# Designing a nanobody against Mth938-like domain-containing protein

Target, Mth938-like domain-containing protein: MLTDKPSPKIDDFRFGRIIINNKPYHHDVIIFPDHIKPNWRRKEGHMLYVEDLEEVLAYSPDKLIVGCGTFSKMKVPESTLEILKSKGINVVVQKTQEACKTYNQLKQKSNIVAALHLTC

Starting nanobody, numbered sequentially along the chain: EVQLVESGGGLVQPGGSLRLSCAASGVTFDVLRMGWFRQAPGKGREFVATHFTLFGEDRTNYADSVKGRFTISRDNAGNSVYLQMNSLRAEDTAVYYCLFKIKISPDSSEAKRYWGQGTQVTVSS

Structure prediction before any mutation:
């Protein structure tokens, strides 16, 4: 069994700011088990398309936790969900506060990626 | 029982090339992803390259540190994956592991990740 460093921990979340492993981020992020992608941008800011998730697809986690914003303004089309499912990725879509809790609870138990929209 | 066997590692001088192979046996259902990771002494495991399909098209992704120097490919049956490593540098020294993600049933959604035992690549003058 290969030895891995612990998955990143979300220390705090509030509107527009997330602290991960004691470092603040002020833009959307994707958290992978072995790194963090800062400054994550989507082609359309309120829609999550498969093209926005190429690195997630390449990583191929068991589960993707999507934080869709504090007010759920980022929408995840059914077509995106179907494609992710076809690649063996279970998707959980939650408001970002709840997504952070779910990520922290599950990060050591399975291969999980979190894609988090930090604002609306 | 799925088993992955890596080969092709060795000692090579800087600027040299190696080709790694990984053969999977016991594969029953679709292979969803194939890839290479590496682990250098005292460091965590690092992504190197991956191959998957999307809408019937082959897709590849590479770590920035190897882009332009390494090429991932697969055989026609899709049960072997290769890593062509060119212009090797001392920092490429590591144990290289292949990874397959394979469905556990004919129905979609559930798959398991399988790792090889690793092959040593040493780049030294």
């Amino acid at each position: 069994m290969l030895t891995d460093k612990p998955s990143p921990k979300i220390d705090d979340f509030r509107f527009g700011r997330i602290i991960i492993n004691n470092k603040p981020y002020h833009h959307d992020v994707i958290i992978f088990p072995d790194h963090i992608k800062p400054n994550w941008r989507r082609k359309e800011g309120h829609m999550l398309y498969v093209e926005d998730l190429e690195e997630v697809l390449a990583y191929s986690p068991d589960k993707l936790i999507v934080g869709c914003g504090t007010f759920s303004k980022m929408k995840v089309p059914e077509s995106t969900l179907e494609i992710l499912k076809s690649k063996g990725i279970n998707v959980v879509v939650q408001k970002t506060q709840e997504a952070c809790k779910t990520y922290n609870q599950l990060k050591q138990k399975s291969n999980i990626v979190a894609a988090l929209h930090l604002t609306c | 029982e799925v088993q992955l066997v890596e080969s092709g590692g060795g000692l090579v001088q800087p600027g040299g090339s190696l080709r790694l192979s990984c053969a999977a046996s016991g594969v029953t259902f679709d292979v969803l992803r194939m890839g290479w990771f590496r682990q250098a002494p005292g460091k965590g495991r690092e992504f190197v390259a991956t191959h998957f399909t999307l809408f019937g098209e082959d897709r590849t992704n590479y770590a920035d540190s190897v882009k332009g120097r390494f090429t991932i490919s697969r055989d026609n049956a899709g049960n072997s994956v290769y890593l062509q490593m060119n212009s090797l540098r001392a920092e490429d020294t590591a144990v290289y592991y292949c990874l397959f993600k394979i469905k556990i049933s004919p129905d979609s959604s559930e798959a398991k990740r399988y790792w090889g035992q690793g092959t040593q690549v040493t780049v030294s003058s």

Every structure and every change in binding described here comes from computation, not measurement.

## K112E

The binder's K112, in CDR3, has no steady contact with the target. What does reversing its charge with K112E do?

The variant is about as good a predicted binder as the starting design, which remains the incumbent. E112 finds no partner either. Elsewhere, binder F47 gains a contact with target Y59, and binder K101 loses its hydrogen bond to the backbone of target S60. Position 112 probably lies too far from the target for its charge to matter.

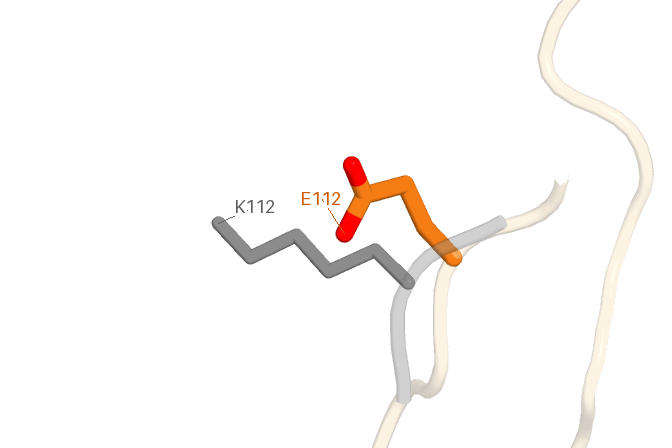
K112E, with the old side chain gray and the new one orange; target residues, blue in close-ups, are too distant to appear here. Here and below, any dashes link polar atoms that lie close in one sampled model; only those that persist from model to model count as bonds in the text.

## R113L

Next along CDR3, R113 rests against target N111. How does the hydrophobic swap R113L fare?

It gives a poorer predicted binder and is dropped. The complex cannot be modelled with confidence, so there are no new contacts to explain why. Leucine may simply be ill suited to this polar neighborhood.

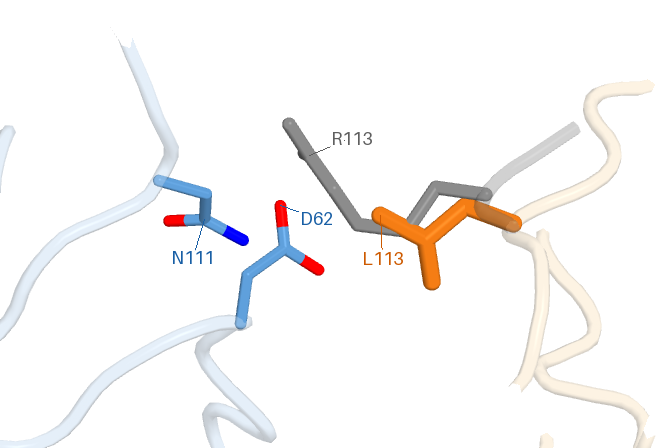
R113L beside target D62 and N111.

## F52M

In CDR2, F52 lies against target L57 and A58. What happens when F52M trades its ring for a flexible chain that is still hydrophobic?

The result is a far poorer predicted binder, with no reliable placement on the target, and F52 stays. Hydrophobicity alone seems insufficient here: a flat, rigid ring may cover this helix in a way methionine cannot.

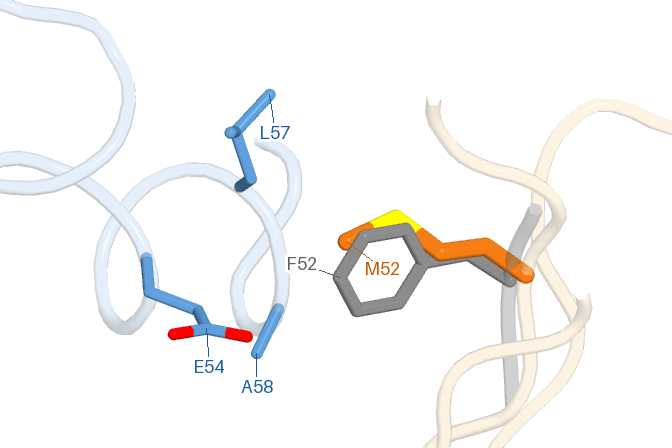
F52M with target E54, L57 and A58.

## V31I, F55L, E57K and K112E

Binder F55, in CDR2, touches target I83, while V31 in CDR1, E57 in CDR2 and K112 in CDR3 have no lasting contacts. What comes of combining V31I, F55L, E57K and K112E?

This variant is a better predicted binder and becomes the incumbent, carrying all four swaps forward. L55 only grazes target V50, E51 and I83, and the other three still lack steady partners. Binder R33, R45 and R113 lose their contacts with target Y59, L2 and N111, respectively. These changes do not explain the gain, and no single swap can be credited, though K112E did little alone.

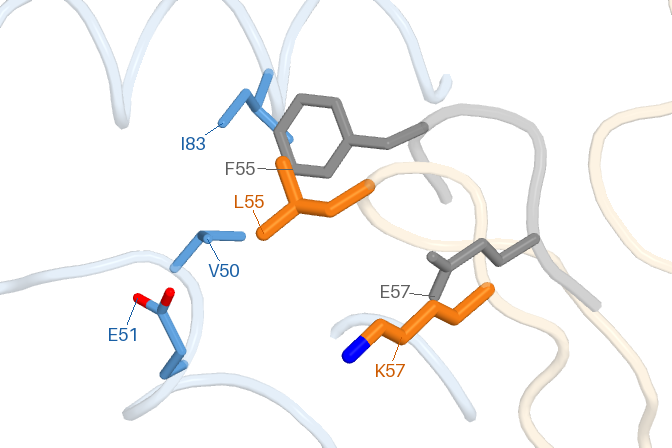
F55L and E57K with target V50, E51 and I83.

## L54W

The incumbent's L54, in CDR2, sits against target V50 and L57. How does this hydrophobic patch take the larger side chain of L54W?

Tryptophan makes the nanobody a much poorer predicted binder, so leucine is kept. No dependable model of the complex emerges. A likely reason is that the patch has room for leucine but not for a bulky double ring.

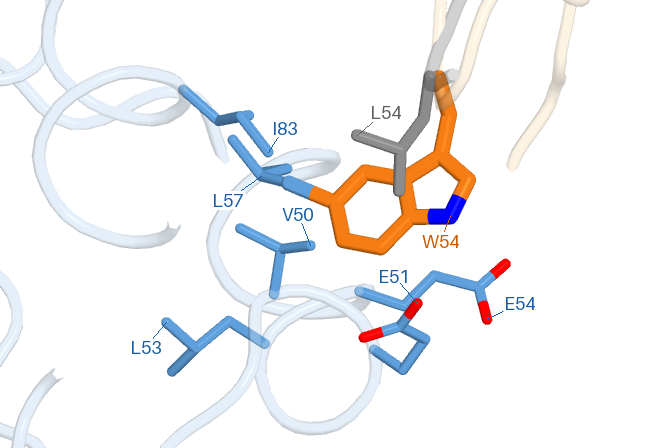
L54W among target V50, E51, L53, E54, L57 and I83.

## R33H

R33, in CDR1, hydrogen-bonds to the backbone of target A58 and leans on target S60. What is the effect of R33H?

The variant is neither a better nor a poorer predicted binder, and the incumbent stands. H33 reproduces both contacts. Since histidine is shorter and mostly uncharged, arginine's length and charge appear unnecessary here.

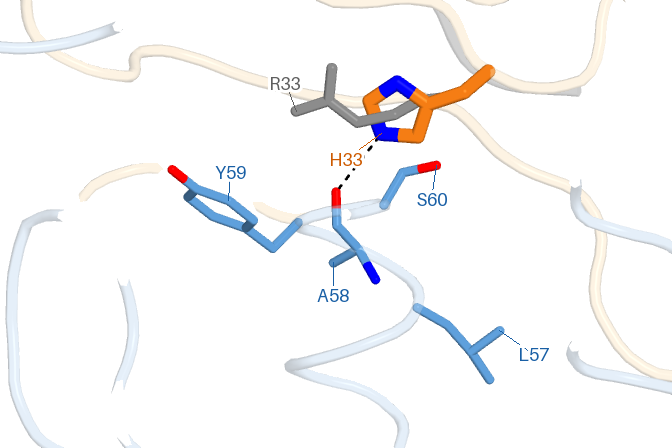
R33H with target L57, A58, Y59 and S60.

## T53E

T53, in CDR2, uses its backbone to hydrogen-bond with target K87. Does changing the side chain with T53E matter?

It does: the variant is a better predicted binder and takes over as incumbent. E53 retains the backbone bond and adds a salt bridge to the same lysine, while binder L55 settles against target E51. Placing a negative side chain within reach of a positive one probably accounts for the gain.

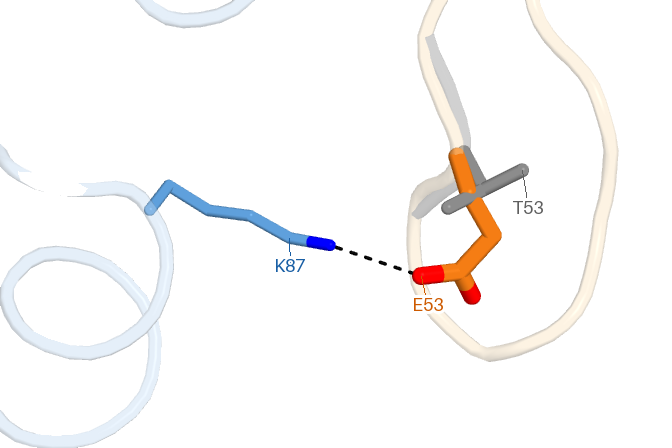
T53E next to target K87.

## L32W, T50L, L55I and S109T

In CDR1, L32 touches target K87. In CDR2, T50 meets target A58, and L55 meets target V50 and E51. In CDR3, S109 brushes target K85 and G88. How do L32W, T50L, L55I and S109T fare together?

They yield a far poorer predicted binder, and none is kept. The nanobody's position on the target becomes uncertain. Added bulk at binder positions 32 and 50 could crowd the interface, but this variant cannot separate the four effects.

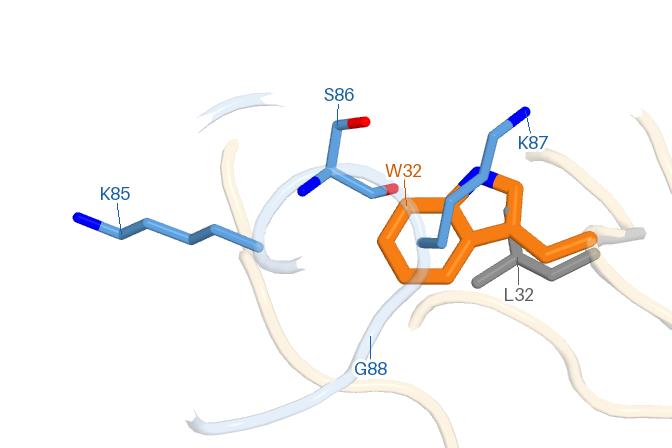
L32W with target K85, S86, K87 and G88.

## R33V

Binder R33 still bonds to the backbone of target A58 and contacts target S60. What follows from R33V, which installs a small, branched, nonpolar side chain?

A far better predicted binder follows, and it becomes the incumbent. V33 keeps only the S60 contact, but the framework engages: binder F37 meets target Y59, binder E46 meets target D34, and the backbone of binder F47 hydrogen-bonds to that aspartate. Meanwhile, binder L55 leaves target V50 and E51, and binder R113 loses a salt bridge with target D62.

Valine may let the nanobody settle in a way that the larger arginine and histidine do not, gaining more through the framework than the lost hydrogen bond was worth.

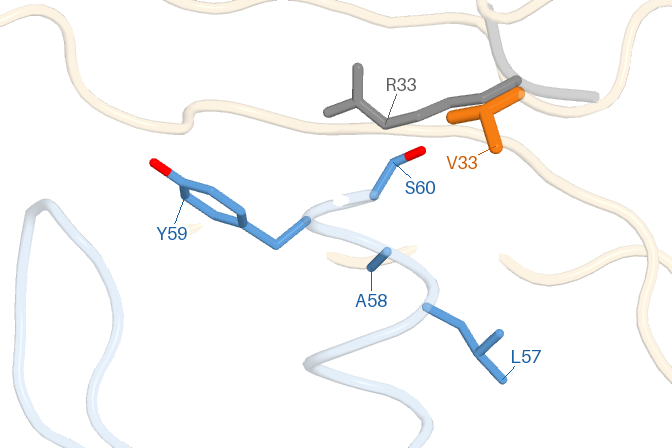
R33V with target L57, A58, Y59 and S60.

## V33A, E53T, K103A and A111S

Binder V33 touches target S60, and binder E53 now holds target K87 through its backbone bond alone. In CDR3, K103 has no steady partner and A111 skims target G88. What do V33A, E53T, K103A and A111S do as a set?

The variant is a much poorer predicted binder and is discarded. A33 hardly reaches target S60, and binder S109 loses its contact with target K85. T53, A103 and S111 behave like the residues they replace. Alanine may be too small at position 33, and E53T undoes an earlier gain, but neither swap is isolated here.

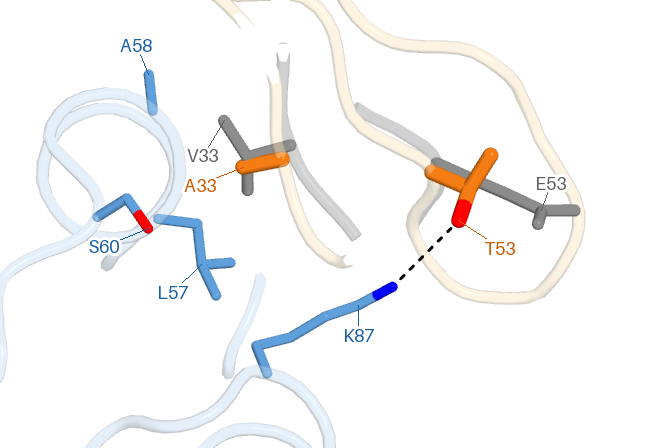
V33A and E53T with target L57, A58, S60 and K87.

## F29G, K103A, S105G and A111S

F29 in CDR1 and K103 and S105 in CDR3 make no persistent target contacts, while binder A111 just reaches target G88. What results from F29G, K103A, S105G and A111S?

An essentially equal predicted binder results, leaving the incumbent in place. S111 still skims target G88, and the other three remain unengaged. Binder S108 gains a contact with target S86 and binder R113 a salt bridge with target D62, while binder F52 loses touch with target E54. That K103A and A111S are tolerated here points toward V33A, E53T or both as the cause of the previous loss.

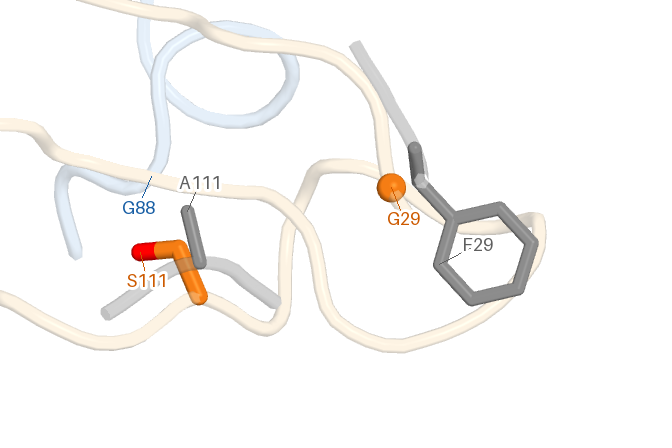
A111S and F29G, with target G88.

## L32P, T50V, K101R and S109E

K101, in CDR3, hydrogen-bonds to target S60 and to the backbones of target P61, K87 and G88. Binder T50 bonds to the backbone of target A58, and binder L32 and S109 rest on target K87 and K85, respectively. How does the design respond to L32P, T50V, K101R and S109E?

It becomes a far poorer predicted binder, with no trustworthy bound arrangement, so the incumbent holds. Several causes are plausible, and none is isolated. Valine lacks threonine's hydroxyl, arginine may not fit where lysine's compact tip does, and proline can distort a loop.

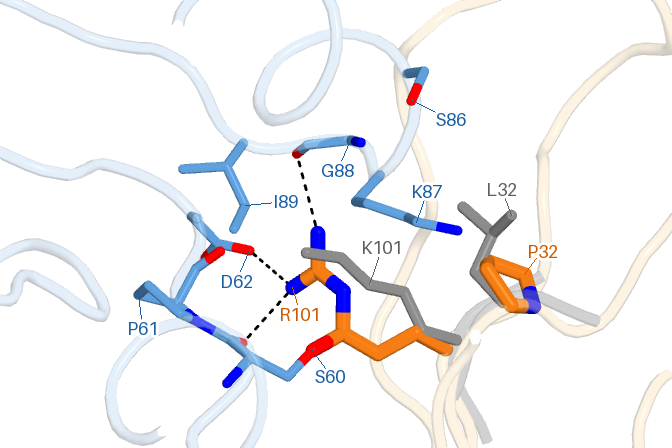
K101R and L32P with target S60, P61, D62, S86, K87, G88 and I89.

## R113S

In the incumbent, R113 hydrogen-bonds to the backbone of target S60. What does shortening it with R113S change?

Very little: this is a comparable predicted binder, and the swap is not adopted. S113 gives up the bond and lightly touches target D62, while binder F52 loses its contact with target E54. The arginine's hydrogen bond appears dispensable.

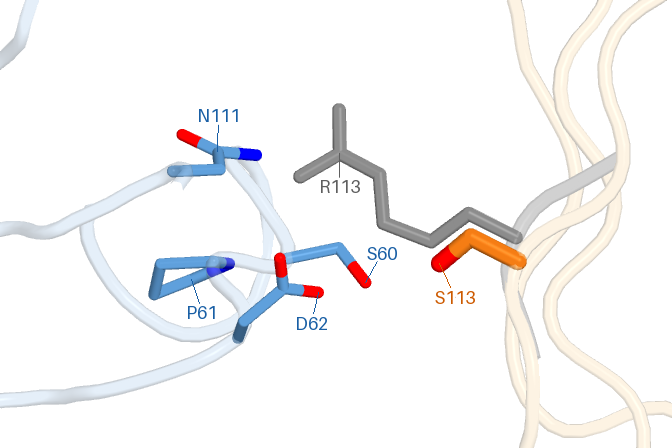
R113S with target S60, P61, D62 and N111.

## S109T

S109, in CDR3, lies against target K85. What difference does the extra methyl group of S109T make?

As a predicted binder, the variant is about level with the incumbent, which is retained. T109 makes the same contact, suggesting that the methyl has room but adds nothing. This also makes S109T an unlikely cause of the earlier loss alongside L32W, T50L and L55I, although the background has since changed.

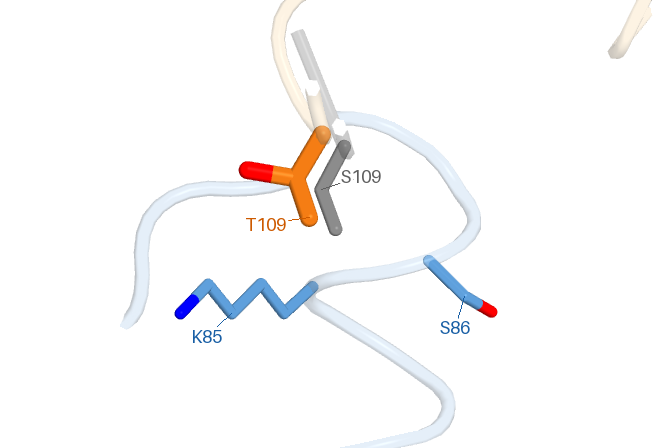
S109T beside target K85 and S86.

## R113D

Binder R113, bonded to the backbone of target S60, also lies near the acidic target D62. What happens when R113D reverses its charge?

The variant is a similar predicted binder, and the incumbent stays. D113 sits close to the like charge of target D62, but binder K101 forms a salt bridge with that residue, giving up hydrogen bonds to target S60 and P61 while still touching S60. Binder L55 regains target E51, and binder F52 loses target E54.

The lysine's new pairing may offset the repulsion. With serine and aspartate both tolerated, the loss with leucine could reflect a preference for polar residues, or the different design in which it was tried.

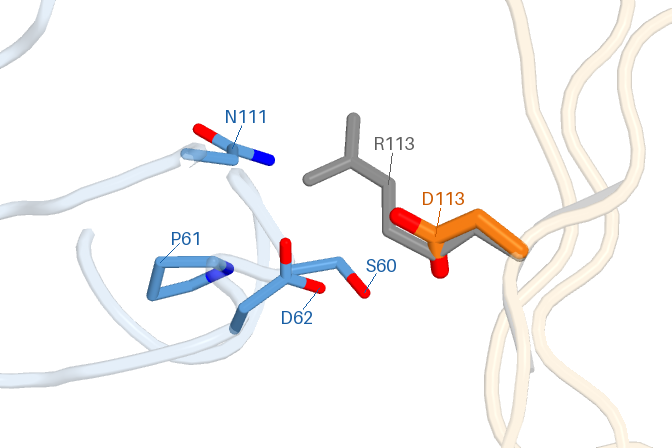
R113D with target S60, P61, D62 and N111.

## R59G

R59, in CDR2, lies along target E54 and forms a salt bridge with it. What does removing the side chain with R59G do?

It leaves a far poorer predicted binder, so arginine is kept. G59 has no steady contact, and the losses spread: binder F52 parts from target E54 and L57, and binder E46 from target D34. The salt bridge probably helps hold CDR2 against the helix, and glycine's flexibility may loosen it further.

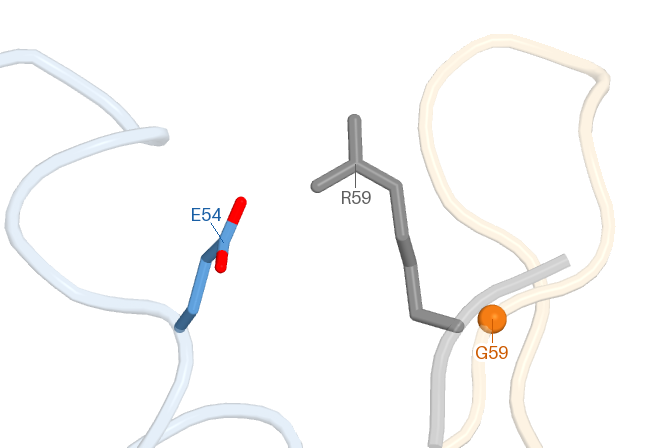
R59G next to target E54.

## What the predictions favor

The best design is the incumbent established by R33V. It carries V31I, R33V, T53E, F55L, E57K and K112E, and is a far better predicted binder than the start, with a confidently modelled interface.

Final sequence: EVQLVESGGGLVQPGGSLRLSCAASGVTFDILVMGWFRQAPGKGREFVATHFELLGKDRTNYADSVKGRFTISRDNAGNSVYLQMNSLRAEDTAVYYCLFKIKISPDSSEAERYWGQGTQVTVSS

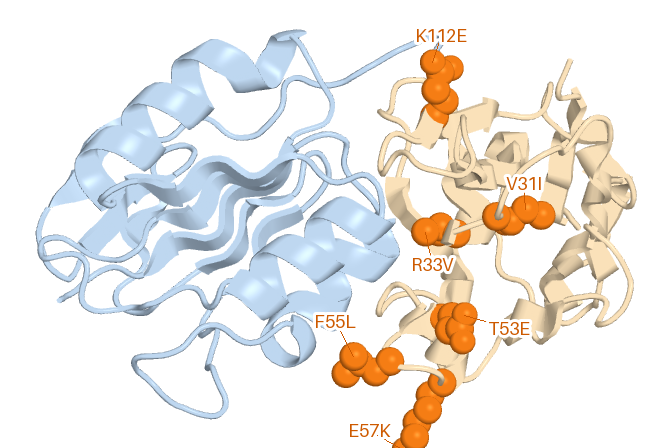
The final complex, with the target pale blue, the binder pale orange and the side chains that differ from the start as orange spheres.

Against the target's helical surface from V50 to Y59, the predictions favor a closely fitted CDR2: an aromatic ring at binder position 52, a leucine-sized hydrophobe at 54, and arginine at 59 to pair with target E54. At binder position 33 they favor a compact valine against target S60, which comes with added framework contacts to target D34 and Y59.

Near target K87, glutamate is preferred to threonine at binder position 53, although its salt bridge does not persist in the final model. Binder L32, the hydroxyl-bearing T50 and the hydrogen-bonding K101 also look worth keeping, though they were changed only in groups. There is more freedom at binder position 109, which accepts threonine, at 112, which accepts either charge, and at 113, which accepts small polar residues.

The predictions argue against a flexible chain in place of the ring at binder position 52, tryptophan's bulk at 54, loss of the side chain at 59 and, more tentatively, a hydrophobic residue at 113.